# Mutational analysis of a minibinder for a YokE-like PH domain

The target, a YokE-like PH domain-containing protein from Micrococcales, had the sequence: MSPGPWWGFNGVNTLELRNGLFVHSFYVIFHGQVSRNYELRSVTIESRGVRERRGKRWSTLVLTTGGTRRTFTGRPNDSEPFIDALAEALSA

The starting minibinder, 93 residues long, had the sequence: NNIALLNGNLELIEAKPDELVFEVEVYVDGKFRPAKAYLFEKNGKQVLEIELNGKKVAEYSLEELKKIAPAIYKYILDQIEYAEMLIEEKEEQ

Structure prediction before any mutation:
Amino acid sequence: MSPGPWWGFNGVNTLELRNGLFVHSFYVIFHGQVSRNYELRSVTIESRGVRERRGKRWSTLVLTTGGTRRTFTGRPNDSEPFIDALAEALSA
Amino acid sequence: NNIALLNGNLELIEAKPDELVFEVEVYVDGKFRPAKAYLFEKNGKQVLEIELNGKKVAEYSLEELKKIAPAIYKYILDQIEYAEMLIEEKEEQ
Repeated sequence: MSPGPWWGFNGVNTLELRNGLFVHSFYVIFHGQVSRNYELRSVTIESRGVRERRGKRWSTLVLTTGGTRRTFTGRPNDSEPFIDALAEALSA
Repeated sequence: NNIALLNGNLELIEAKPDELVFEVEVYVDGKFRPAKAYLFEKNGKQVLEIELNGKKVAEYSLEELKKIAPAIYKYILDQIEYAEMLIEEKEEQ
């Protein structure tokens, strides 16, 4: 059992590292919660950044998983620890 | 009667003062399909219009989303705020 870092996103998106997996869970209106699992080795961070204005900050993460490019935007307090952990896991 | 069900993983791809464009997925006929969502003001209300293959397949007011999918609603509010920041930065340059 090795729970990994995760990224909560207003309850809509959860990103998780779990046993060599990158797990994306999300809600679909009237359908329910759905999870997509990707092999961690298939994930590439294309870019990451933090922007700030009027005391509010946003993280942006652009990655490729399974050949698909995805962009996630969230609050740095939730997102940055996960992105750091993801980057570290991909370097190991 | 196929209903396109909005996936809450909206990706902002264009931010203009009068319209935000998101890349989204919809669940229809048992699978996810890529689509676009347009957020704009219509008759004094903010609405999210979903377009799949160039055809309107769904429309939600933000008031409606607050009731039926509060988590997606809160996410969209965050995205609106982020988009407003991007627009303001561009206009100051």

All structures and binding effects described here were computed, and none was measured.

At the site, the binder's N-terminal loop formed backbone hydrogen bonds with target Y27 and I29. Its second helix lay across target W58, with acidic side chains facing target R51, R53, R54, K56 and R75. Each trial mutated the best design so far, the parent sequence, and was compared with it. Mutations were carried forward only where stated.

## Trial 1: N2P

N2P left predicted binding essentially unchanged. Neither asparagine nor proline at this N-terminal loop position made lasting contact with the target.

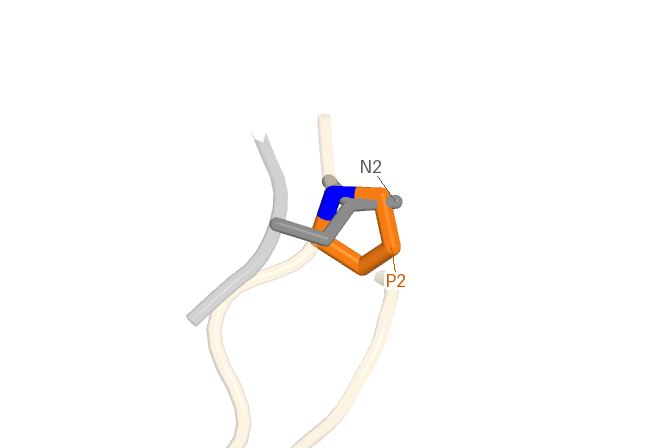
Binder mutation N2P, with no target residue near enough to draw; in close-ups, old side chains are gray, new ones orange and target residues blue. Throughout, dashed lines are the polar contacts of just the one model drawn; the text follows the consensus of the predictions, so the two can differ.

## Trial 2: E25R and Y82F

E25R with Y82F produced a large predicted loss. Reversing the charge in strand 2 removed a salt bridge to target R36 and placed arginine near target R70, a likely repulsion. In helix 2, phenylalanine still touched target W58 but lacked the hydroxyl that had bonded to target T60. The binder shifted, exchanging its loop's backbone bonds for others at target L15 and L17.

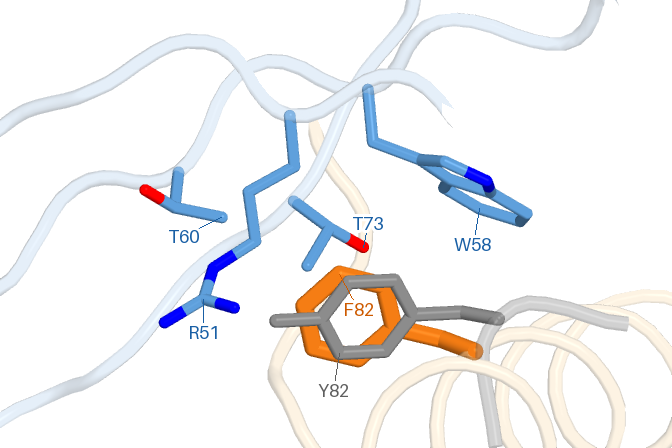
Y82F with target R51, W58, T60 and T73.

## Trial 3: L6D and N9F

The loop mutations L6D and N9F were predicted to diminish binding. Phenylalanine extended its position's contacts from target H24 to N13 and R70. However, the binder moved, and positions 6 and 8 lost their backbone bonds to target I29 and Y27, which probably outweighed the added packing.

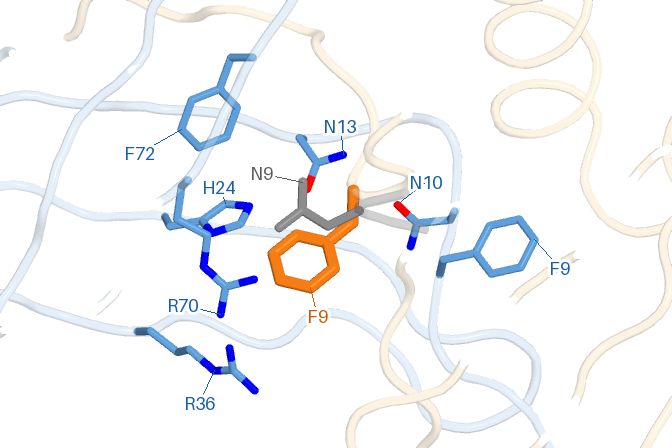
N9F with target F9, N10, N13, H24, R36, R70 and F72.

## Trial 4: G8F and E11L

The design carrying G8F and E11L was inferior by the score. In the loop, phenylalanine rested against target I29, displacing or coinciding with the loss of binder Y60's contact there, and glycine's backbone bond to target Y27 disappeared. Leucine in strand 1 still touched target T71. The loop may have lacked room for a ring, although neither mutation was tested alone.

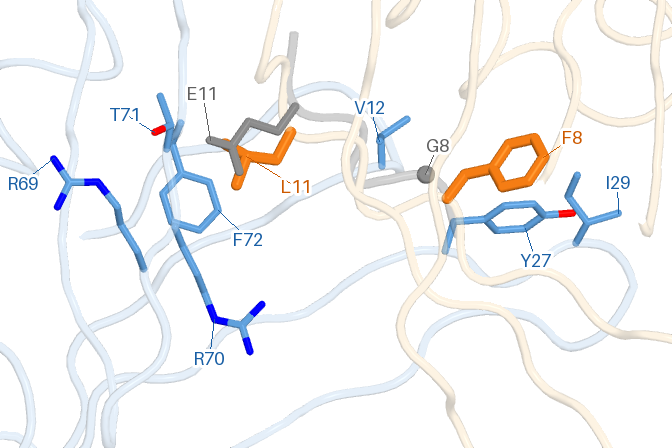
E11L and G8F with target V12, Y27, I29, R69, R70, T71 and F72.

## Trial 5: D78N

D78N made no appreciable difference to the score. The neutral amide in helix 2 gave up a salt bridge to target R75 and a hydrogen bond to target N10, instead lying against target F9 and W58. This packing may have compensated for the polar contacts.

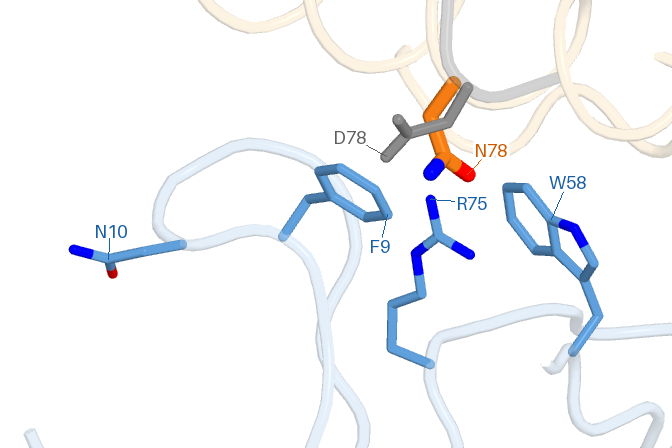
D78N with target F9, N10, W58 and R75.

## Trial 6: L65E and E89H

Together, L65E and E89H were predicted to diminish binding greatly. Binder L65 in helix 1 had only grazed target I29, while E89 in helix 2 had paired with target R51. No reliable pose emerged, so the new contacts were unknown. Both an added charge near a hydrophobic patch and a lost salt bridge were plausible causes.

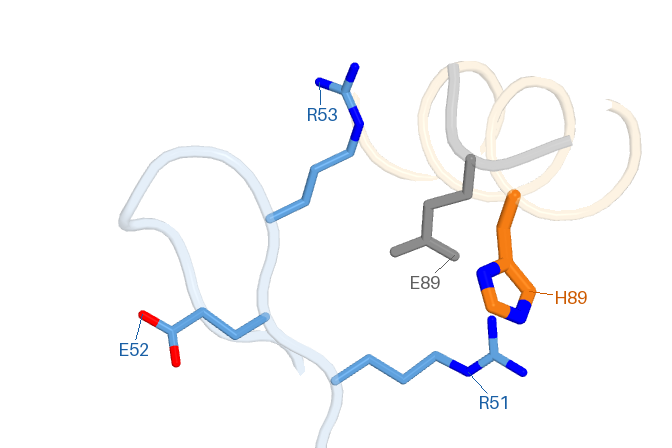
E89H with target R51, E52 and R53.

## Trial 7: L5M and L86E

A predicted loss followed L5M and L86E. Methionine in the loop kept contact with target F30 and reached V28, while glutamate in helix 2 replaced packing against target R51 with a salt bridge. These apparently favorable contacts did not explain the outcome.

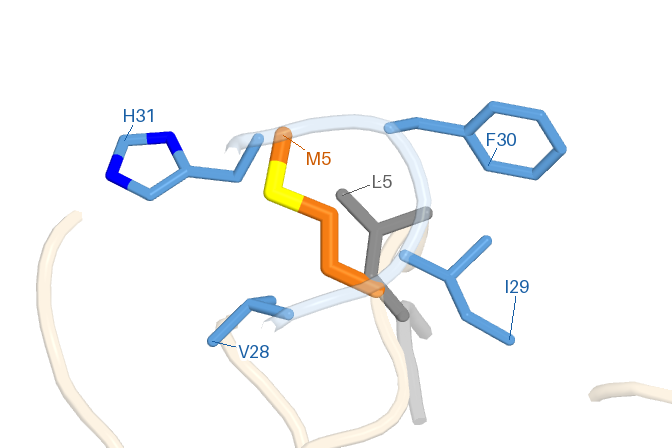
L5M with target V28, I29, F30 and H31.

## Trial 8: A71V and Y82F

A71V and Y82F, both in helix 2, proved inferior by the score. Valine pressed against target G11 and V12, which alanine had only brushed, and phenylalanine again could not hydrogen bond to target T60. The loop also lost its backbone bonds to target Y27 and I29. Either added bulk or the missing hydroxyl could have disturbed the fit.

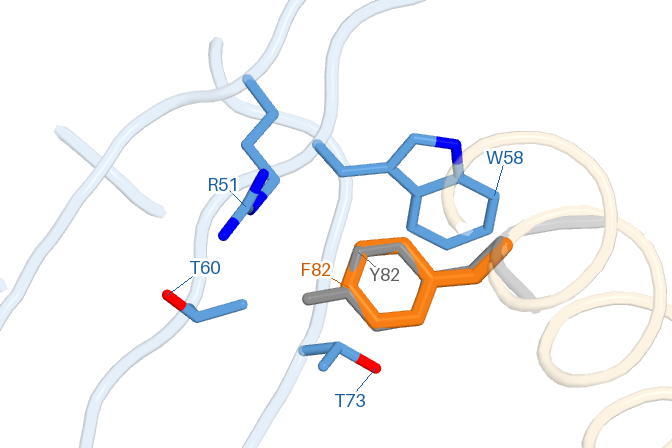
Y82F with target R51, W58, T60 and T73.

## Trial 9: E81M

E81M alone gave a predicted loss. Methionine in helix 2 retained contact with target W58 but could not reproduce glutamate's salt bridges to target K56 and R75. Binder Y82 also lost its bond to target T60. The position therefore appeared to need charge as well as packing.

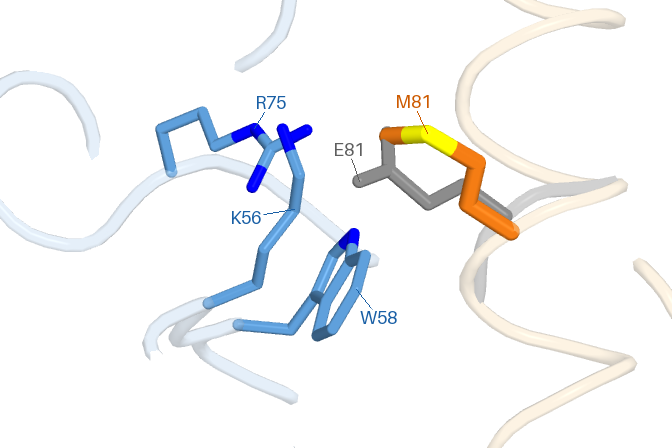
E81M with target K56, W58 and R75.

## Trial 10: Y75A

Y75A was predicted to diminish binding. The tyrosine in helix 2 had lain against target F9, whereas alanine touched only target V12. New contacts with target R53 and R54 farther along the helix evidently did not make up for the missing ring.

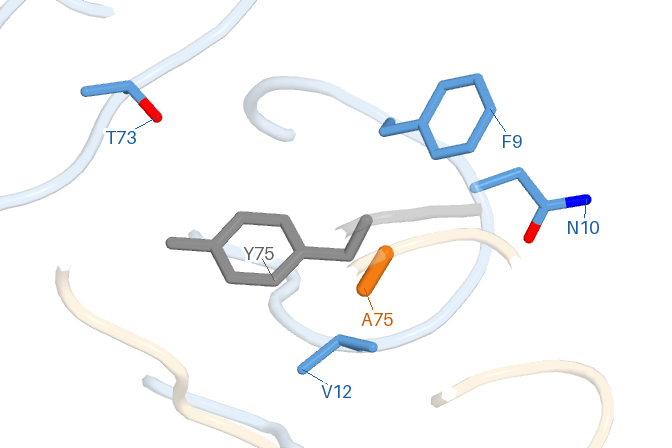
Y75A with target F9, N10, V12 and T73.

## Trial 11: N7G and D78E

N7G with D78E yielded a predicted gain, and both entered the parent sequence. Glycine gave up the loop asparagine's packing on target F26 and V28, but may have eased the backbone's fit. The longer glutamate in helix 2 kept the salt bridge to target R75 and reached target F9, while losing the bond to target N10. Their contributions could not be separated.

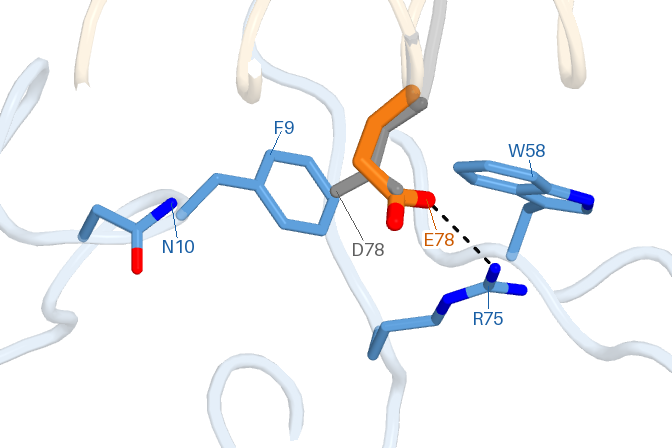
D78E with target F9, N10, W58 and R75.

## Trial 12: L5N and G7F

By the score, L5N with G7F was inferior. Polar asparagine abandoned leucine's hydrophobic contact with target F30. Phenylalanine packed against target I29 and took over the backbone bond from binder L6, suggesting that the loop had slipped by one residue. Binder E78 also lost its salt bridge to target R75.

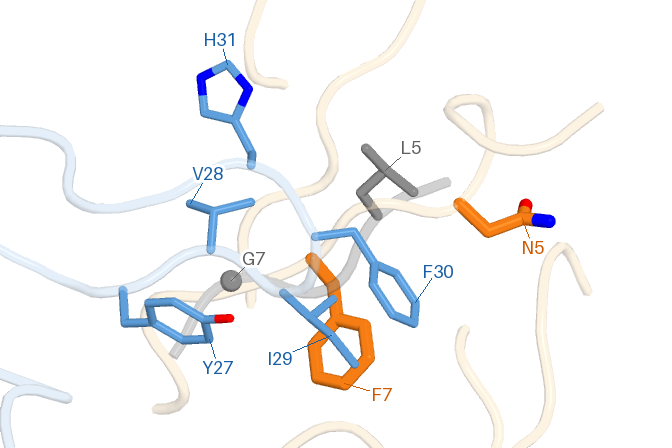
G7F and L5N with target Y27, V28, I29, F30 and H31.

## Trial 13: I3P

I3P was predicted to boost binding and was retained in the parent sequence. Neither residue made steady contact with the target, although binder F32 regained packing against target F26. Proline restricts backbone rotation and may have steadied the loop, but the contacts offered no direct explanation.

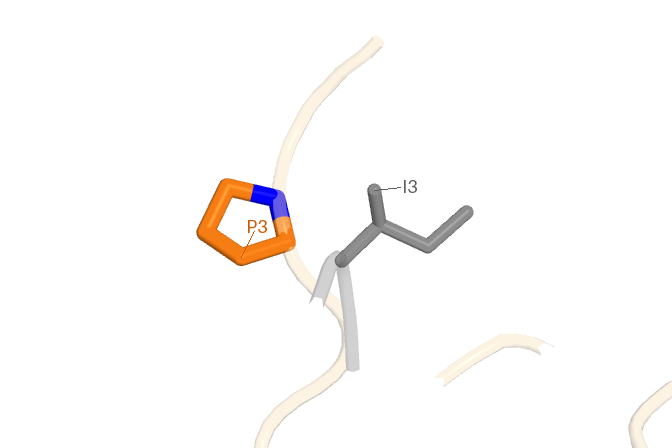
I3P, with no target residue near enough to draw.

## Trial 14: L6D

On its own, L6D caused a large predicted loss. The binder shifted, position 6 bonded to target R70 instead of I29, and binder G8 released target Y27. Because the original bonds involved only backbone atoms, the side chain presumably acted indirectly, with aspartate disfavoring this loop placement, as it may have in trial 3.

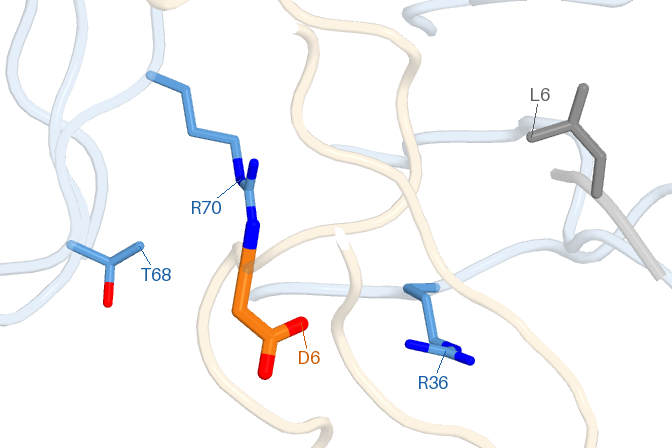
L6D with target R36, T68 and R70, the old binder being overlaid on the new pose.

## Trial 15: N9F and Y38F

Combining N9F with Y38F led to a predicted loss. Position 38 in strand 3 had no persistent target contact with either residue. In the loop, phenylalanine exchanged asparagine's contact with target F26 for N13, H24 and F72. Binder Y75 lost its packing and hydrogen bond with target N13, suggesting competition for that residue.

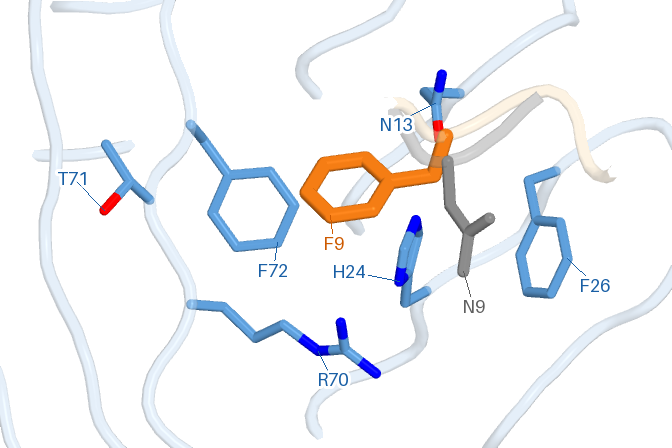
N9F with target N13, H24, F26, R70, T71 and F72.

## Trial 16: N9F and Y27F

N9F with Y27F was inferior by the score. Binder position 27 in strand 2 still packed against target H31 without its hydroxyl. The loop phenylalanine spread over target N13, H24, F26, R70 and F72, and binder Y75 again lost target N13. Recurring losses implicated N9F, although it was never tested alone.

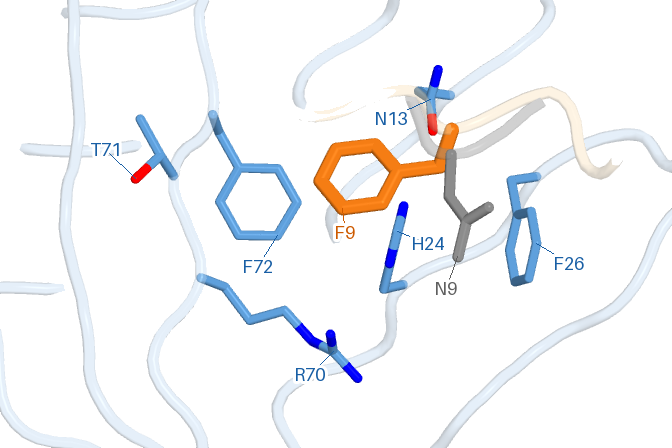
N9F with target N13, H24, F26, R70, T71 and F72.

## The final design and the target's preferences

The best design came from trial 13 and carried I3P, N7G and D78E. It was far superior to the start by the score, with a confidently predicted interface.

Its sequence was: NNPALLGGNLELIEAKPDELVFEVEVYVDGKFRPAKAYLFEKNGKQVLEIELNGKKVAEYSLEELKKIAPAIYKYILEQIEYAEMLIEEKEEQ

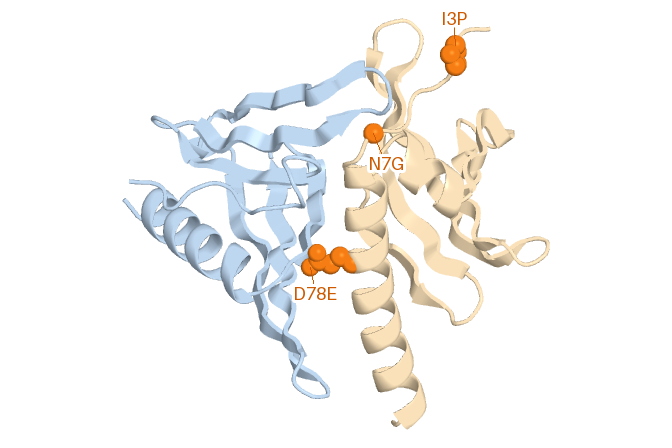
The final complex, with the target pale blue, the binder pale orange and side chains differing from the start as orange spheres.

The predictions favored a loop that kept binder L6 and G8 backbone-bonded to target I29 and Y27, with proline at position 3 and glycine at 7. They disfavored aspartate at 6 and, in paired mutations, phenylalanine at 7, 8 or 9. Binder F32, Y60, I68 and I72 supplied hydrophobic cover for target F26 to F30, though they were never varied.

In helix 2, the predictions favored a ring at binder position 75 against target F9, and glutamate at 81 between target K56 and R75. Position 78 tolerated a neutral amide, although the best design used glutamate. Paired mutations tentatively supported keeping binder Y82 bonded to target T60, and binder E25 and E89 paired with target R36 and R51. Extra packing or an added salt bridge did not ensure a predicted gain, particularly when the loop's backbone bonds were lost.